User: The target is the flagellar export chaperone FliS from Sporosarcina, or possibly one domain of it, and the binder is an antibody Fv.

Target: MITVKQAATAYRKMNATSLPPLTAVCQALAAIDEKLDEAHHYLEQSDEQWRDGLLKAQQLIFELMAMTNATSIEGERLLTLYIYANQTLVTSSLKADASGILEVQSIVRSLHADWQHAQKKQVLTPYI

Starting antibody: VH: QVQLQESGPGLVKPSETLSLTCTVSGFSVSDYYWHWVRQAPGKGLEWLGVIARDGDTYYNTPFTSRLTISVDTSKNQFSLKLSSVTAADTAVYYCARQDRLALDHWGQGTLVTVSS VL: EIVLTQSPDFQSVTPKEKVTITCRASQSVFNLLHWYQQKPDQSPKLLIKHANKLESGIPSRFSGSGSGTDFTLTINSLEAEDAATYYCQQSLKTPETFGQGTKLEIK

The two are predicted to dock like this:
Amino acid sequence: MITVKQAATAYRKMNATSLPPLTAVCQALAAIDEKLDEAHHYLEQSDEQWRDGLLKAQQLIFELMAMTNATSIEGERLLTLYIYANQTLVTSSLKADASGILEVQSIVRSLHADWQHAQKKQVLTPYI
Amino acid sequence: QVQLQESGPGLVKPSETLSLTCTVSGFSVSDYYWHWVRQAPGKGLEWLGVIARDGDTYYNTPFTSRLTISVDTSKNQFSLKLSSVTAADTAVYYCARQDRLALDHWGQGTLVTVSS
Amino acid sequence: EIVLTQSPDFQSVTPKEKVTITCRASQSVFNLLHWYQQKPDQSPKLLIKHANKLESGIPSRFSGSGSGTDFTLTINSLEAEDAATYYCQQSLKTPETFGQGTKLEIK
Repeated sequence: MITVKQAATAYRKMNATSLPPLTAVCQALAAIDEKLDEAHHYLEQSDEQWRDGLLKAQQLIFELMAMTNATSIEGERLLTLYIYANQTLVTSSLKADASGILEVQSIVRSLHADWQHAQKKQVLTPYI
Repeated sequence: QVQLQESGPGLVKPSETLSLTCTVSGFSVSDYYWHWVRQAPGKGLEWLGVIARDGDTYYNTPFTSRLTISVDTSKNQFSLKLSSVTAADTAVYYCARQDRLALDHWGQGTLVTVSS
Repeated sequence: EIVLTQSPDFQSVTPKEKVTITCRASQSVFNLLHWYQQKPDQSPKLLIKHANKLESGIPSRFSGSGSGTDFTLTINSLEAEDAATYYCQQSLKTPETFGQGTKLEIK
């Protein structure tokens, strides 16, 4: 099992030469929501596949963290929320508890709406 | 130790511009986010605005036309200008450092009175 | 604008007792809520950041809990020096906002 730090380092090395477009950020946020929705469903059925869903969501959160520029206040907010989301999923995995999954979904859905809005208006939010 | 010190005139006439400076010691002003917060006598805290590390500013809605926050990296200072002041702008003004989104260091505050 | 509503506005409490102060946000701020103490004629001081993380140098009798819209500051075994006004603050969205404050007196 690789650590959070090891995963983030590997992702940075892979992505050091490019920044994804707004579409890629929106797609990552949507994918996280989908994995969390699946994990919540499996957890309610006592199906251990929910743990795999949380791990996949965390991998996508690490990808978002690696592309976030913290020189803007929006970037610092995003990084703080991504760190909180990851910590909440770790706690949910340890406690087998759905409330943390739902809270992270709330964060991801709020961010997804914000990024979709920016994408449609062609307002560039700095990669934060 | 990080220290923040507000300075500026304690008395400003109505319709003029309130101008304050926060002098930062212990850290570079370019490494953090800097806020201005005020408190009218006997009242609560009112957030005025922030300047980000990239130089972008964000102001509370009532102040967007009157407020300017700026940084002088050569003097390690940041400043507030509030134009067209009235008696309602009488308050203690605080400068504050943001670290990880919380305001972890505050100046001691300076009272500015708007009176003719 | 996100409105933060604190309860109570004022509380008088016997030393050594437990105090709970609440902060309710008009919309979710997730964990981006912070607590400050302001003693008379002093600057505010950060107590708790990110809902539940105790700031370095703050006594362990202070704790924070909650997420989303409902947050609590708890002070166990009050001391005389805890007489102050307490503010919550959200940093999720600009404009950043403070609660109206809770004034705490100790009998």

Where is the binding site?

Advisor: The site is mostly helical, covering parts of I73 to Y84 and E103 to D114, plus loop residues including A70 to S72. Target residues have no prefix, while H: and L: mark the antibody's heavy and light chains, each numbered sequentially. All structures and binding effects here are computed, and none is measured.

User: What does E to V at position L:96 do?

Advisor: It is predicted to be severely damaging. L:E96 in CDR-L3 forms a salt bridge with R77, and with valine the antibody cannot be placed reliably on the target. The likely cause is that an uncharged side chain cannot balance the arginine's positive charge. The starting design remains the current lead.

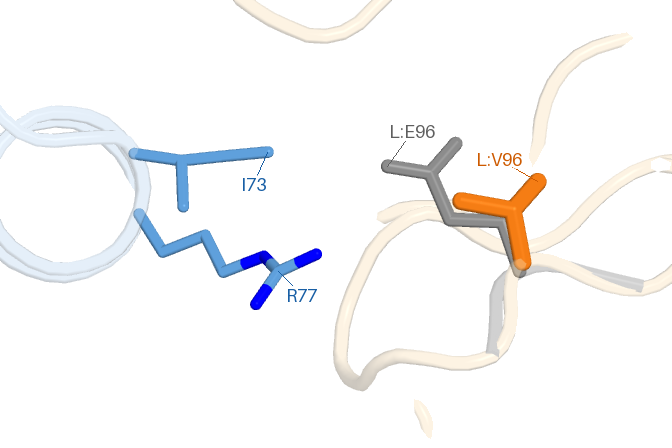
E to V at position L:96 near I73 and R77, with the variant laid onto the earlier pose, the old side chain gray, the new one orange and target residues blue. Here and below, any dashes link polar atoms that lie close in one sampled model; only those that persist from model to model count as bonds in the text.

User: What about N to D at position L:31?

Advisor: Predicted binding is greatly reduced, so asparagine stays. L:N31 in CDR-L1 rests against Y84, whereas the variant has no dependable binding arrangement. Aspartate has nearly the same shape, which suggests that its negative charge is unwelcome beside the aromatic ring.

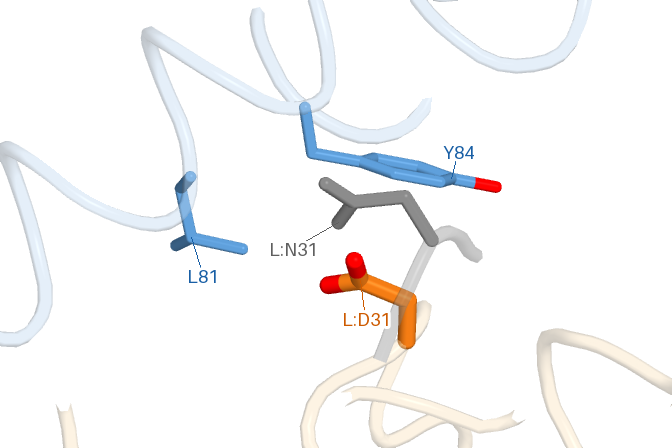
N to D at position L:31, with target L81 and Y84.

User: And Y to S at position H:33?

Advisor: This variant is predicted to bind better and becomes the current lead. H:Y33 in CDR-H1 lies against S72, I73 and E76, and hydrogen bonds to E76 and the backbones of A70 and S72. Serine only grazes I73 and E76. Those losses do not explain the gain, though a smaller residue may let neighbouring loops settle more comfortably.

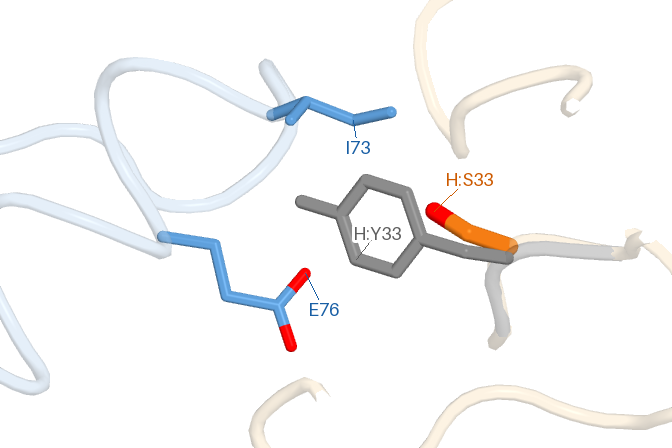
Y to S at position H:33 near I73 and E76, with the old binder laid onto the new pose.

User: How does Q to M at position H:98 fare?

Advisor: The swap is predicted to be advantageous and is carried forward. H:Q98 in CDR-H3 hydrogen bonds to E76, while methionine leans on I73. Hydrogen bonds from the H:R100 and H:L101 backbones to E76 disappear, as does one from L:K93 to the M1 backbone. Nonpolar contact between flexible methionine and isoleucine may outweigh these losses.

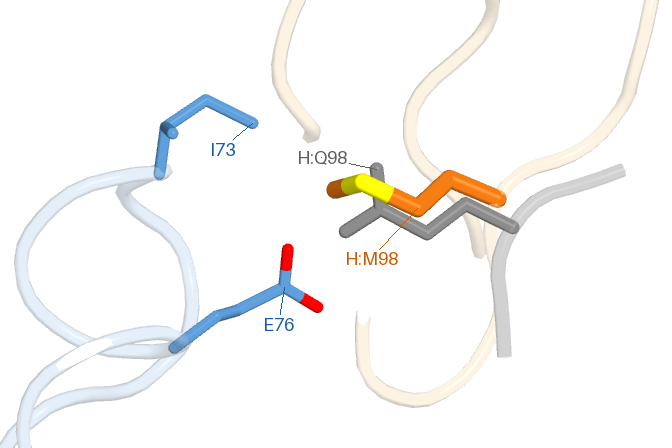
Q to M at position H:98, with target I73 and E76.

User: What happens with L to F at position H:103?

Advisor: The modelled interface deteriorates, and leucine is retained. Neither residue at this CDR-H3 position touches the target consistently. Elsewhere, L:F30 gains contact with S106, but H:M98 leaves I73, L:L32 leaves T80, and framework residue L:S67 loses its hydrogen bond to E103. The bulkier ring probably acts indirectly by shifting other parts of the antibody.

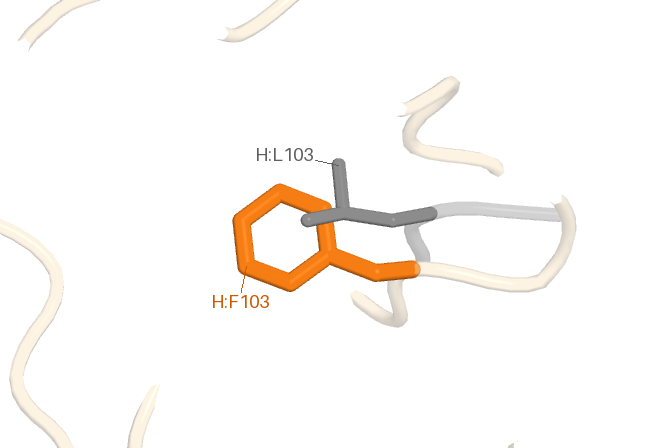
L to F at position H:103, with no target residue close enough to draw.

User: Suppose we combine D to R at position H:54, D to Q at position H:56 and M to Y at position H:98?

Advisor: That variant is predicted to bind far worse, so the current lead stands. In the lead, H:D54 and H:D56 of CDR-H2 both form salt bridges with target K13, and H:D54 also touches T71 and S72 and makes a backbone hydrogen bond with T71. Arginine still touches and hydrogen bonds to T71, glutamine merely brushes S72, and tyrosine contacts I73 as methionine does. Losing both salt bridges and putting a positive charge near lysine is a plausible cause, but no swap is isolated.

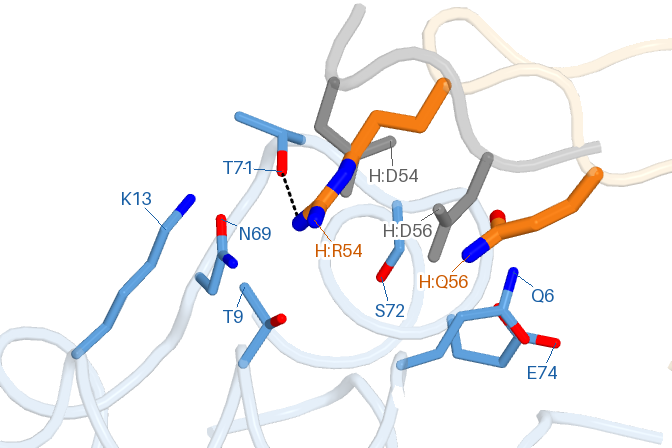
D to R at position H:54 and D to Q at position H:56, with target residues including K13, T71 and S72.

User: What does T to S at position L:94 do?

Advisor: Predicted binding is essentially unchanged, and threonine stays. Both residues carry a hydroxyl group, and both hydrogen bond to R77 from CDR-L3, so threonine's extra methyl group appears to matter little.

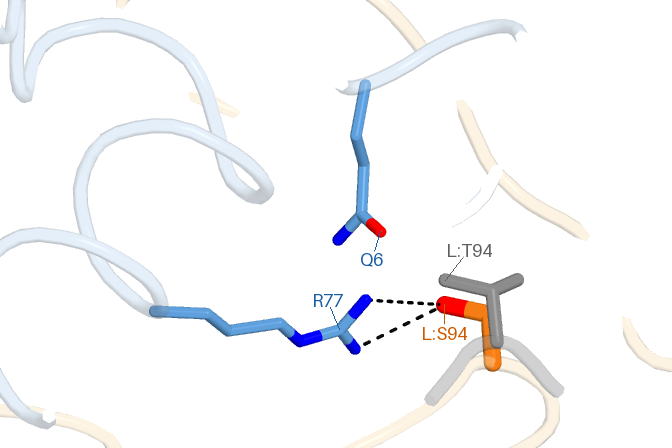
T to S at position L:94, with target Q6 and R77.

User: And M to H at position H:98?

Advisor: The modelled interface improves, making this the current lead. Methionine's contact with I73 gives way to a histidine that both presses against E76 and hydrogen bonds to it, although H:Y58 loses its hydrogen bond to E74. Glutamine also hydrogen bonds to E76, so histidine's advantage may lie in combining that bond with the close fit of a rigid ring.

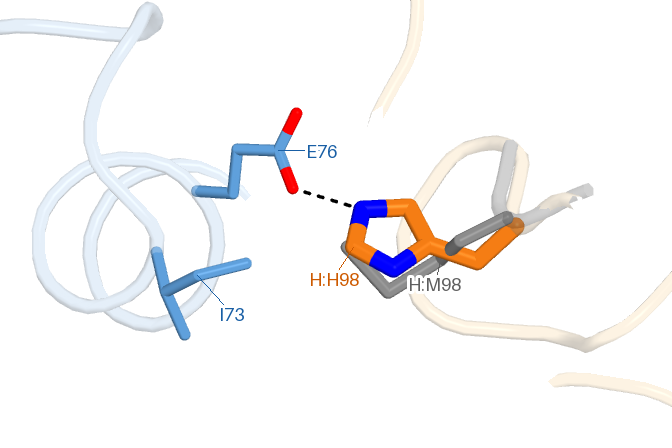
M to H at position H:98, with target I73 and E76.

User: How about R to K at position H:53?

Advisor: It is predicted to be tolerated, with no clear gain, so the current lead is unaltered. H:R53 in CDR-H2 hydrogen bonds to the A70 backbone and lies against T71. Lysine keeps the positive charge and the T71 contact, suggesting that the bond to A70 is dispensable.

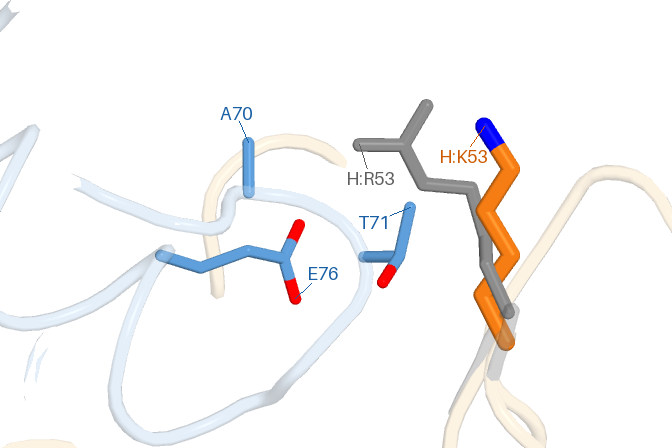
R to K at position H:53, with target A70, T71 and E76.

User: What comes of F to V at position L:30?

Advisor: This swap is predicted to be harmless but offers no advantage, and is not kept. L:F30 in CDR-L1 sits on the hydrophobic pair L81 and I107. Valine reaches both as well as Y84, and L:L92 gains contact with L81. This patch apparently does not require an aromatic ring.

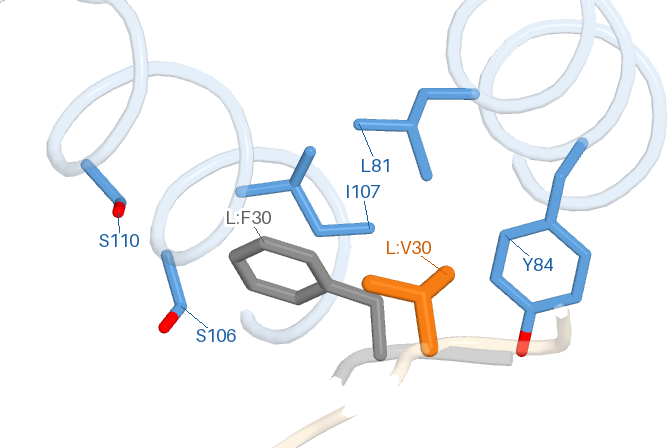
F to V at position L:30, with target residues including L81, Y84 and I107.

User: And L to Y at position H:101?

Advisor: It is predicted to be very harmful, so leucine remains. H:L101 in CDR-H3 nestles against E76, R77 and T80, whereas tyrosine makes no lasting target contact. H:H98 loses its packing against E76, and hydrogen bonds from L:S67 to E103 and from the L:L92 backbone to R77 vanish. New contacts of H:Y58 with E74 and H:R100 with E76 do not compensate. Tyrosine is probably too large for the space leucine fills.

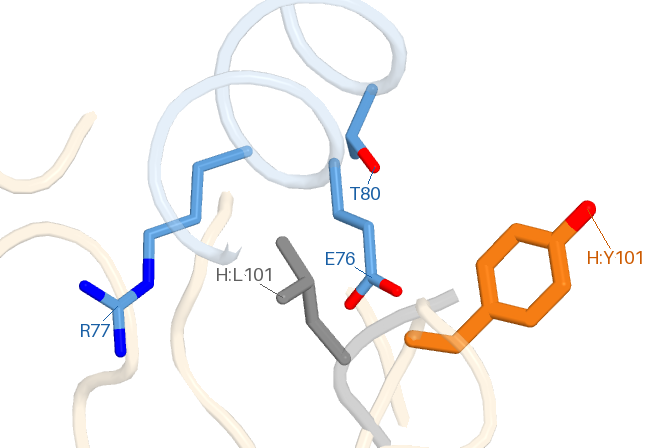
L to Y at position H:101, with target E76, R77 and T80.

User: What about R to K at position H:53, D to N at position H:54 and F to H at position L:30 together?

Advisor: Predicted binding is improved, and all three enter the current lead. H:K53 stays against T71 and exchanges arginine's bond to A70 for a hydrogen bond between its own backbone and that of T71. H:N54 preserves aspartate's backbone bond to T71 and contacts with T71 and S72, while L:H30 covers L81 and I107 like phenylalanine. Elsewhere, H:Y58 regains its contact and hydrogen bond with E74, and L:K93 forms a salt bridge with D114. The benefit may come from a small adjustment across the interface. The lysine swap is neutral alone, and neither of the others is isolated.

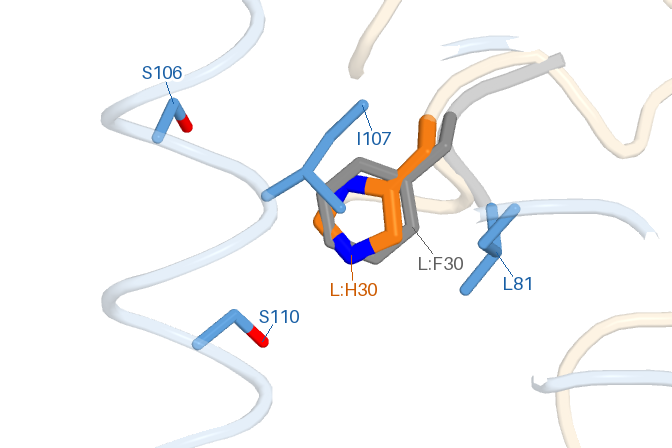
F to H at position L:30, with target L81, S106, I107 and S110.

User: How do D to K at position H:31, Y to N at position H:58 and L to Y at position L:92 fare together?

Advisor: Predicted binding is about the same, and none is adopted. Neither residue at H:31 in CDR-H1 engages the target steadily. H:Y58 in CDR-H2 lies against I73 and E74 and hydrogen bonds to E74, but asparagine hardly reaches them. In CDR-L3, L:Y92 keeps leucine's backbone bond to R77, adds packing against R77 and L81, and hydrogen bonds to D114. L:H30 gains a hydrogen bond to S110, while L:E96 loses its salt bridge to R77. The gains and losses may simply cancel.

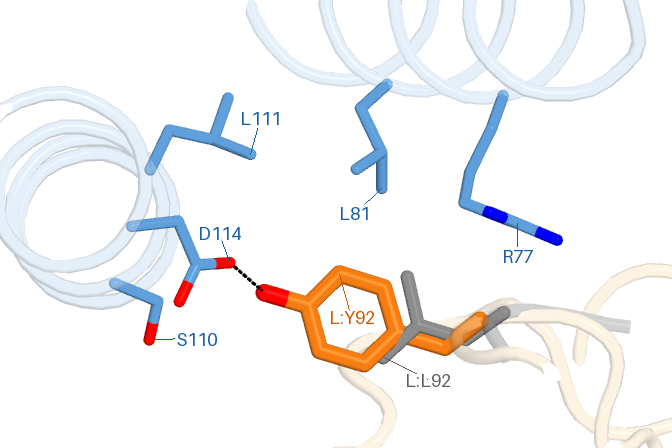
L to Y at position L:92, with target residues including R77, L81 and D114.

User: And K to W at position H:53, L to N at position H:101 and L to M at position L:32?

Advisor: This variant is predicted to bind worse, so the current lead holds. Tryptophan touches T71 without lysine's backbone bond. Asparagine touches E76 and hydrogen bonds to T80, but lacks leucine's packing against R77 and T80. Methionine in CDR-L1 keeps the contacts with T80 and L81 and adds R77. The H:R100 backbone gains a bond to E76, while H:V50 parts from I73 and H:N54 loses its packing against T71. Looser heavy-chain packing may be responsible, though the swaps cannot be judged separately.

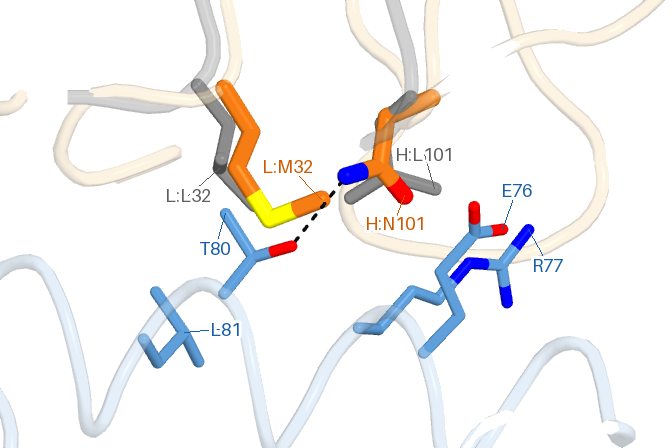
L to N at position H:101 and L to M at position L:32, with target E76, R77, T80 and L81.

User: Which design is best overall?

Advisor: It is the current lead, which is predicted to bind far better than the start. Its changed residues are H:S33, H:K53, H:N54, H:H98 and L:H30.

Final antibody: VH: QVQLQESGPGLVKPSETLSLTCTVSGFSVSDYSWHWVRQAPGKGLEWLGVIAKNGDTYYNTPFTSRLTISVDTSKNQFSLKLSSVTAADTAVYYCARHDRLALDHWGQGTLVTVSS VL: EIVLTQSPDFQSVTPKEKVTITCRASQSVHNLLHWYQQKPDQSPKLLIKHANKLESGIPSRFSGSGSGTDFTLTINSLEAEDAATYYCQQSLKTPETFGQGTKLEIK

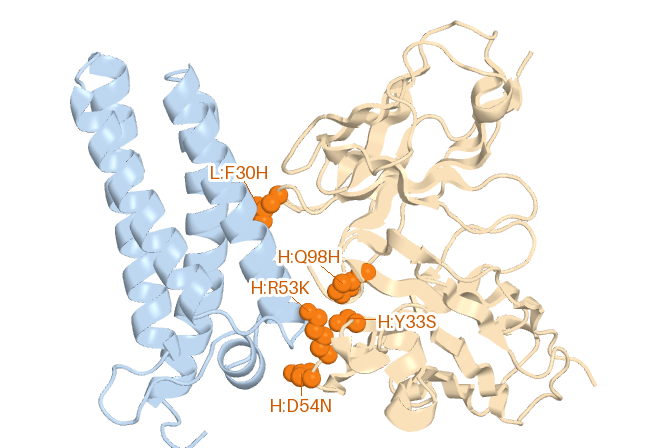
The whole final complex, with the target pale blue, the binder pale orange and side chains that differ from the start as orange spheres.

User: What does this target want from a binder?

Advisor: The predictions favor surrounding R77 with polar partners: glutamate at L:96, a small hydroxyl side chain at L:94, and the backbones of L:91 and L:92. Beside them, they favor leucine at H:101 against E76, R77 and T80, histidine at H:98 to pair with E76, and a small serine over tyrosine at H:33.

On one flank, the favored design holds T71 through the backbones of H:53 and H:54 and covers I73 with H:V50, H:A52 and H:Y58. On the other, L:L32 meets T80 and L81, neutral L:N31 meets Y84, and L:30 covers L81 and I107 with some freedom in side chain. L:S67 and L:K93 add polar links to E103 and D114.

The predictions argue against valine at L:96, a negative charge at L:31, and bulky aromatics at H:101 or H:103. More tentatively, since the evidence comes from combined swaps, they disfavor a positive charge at H:54 near K13 and a small polar residue at H:101.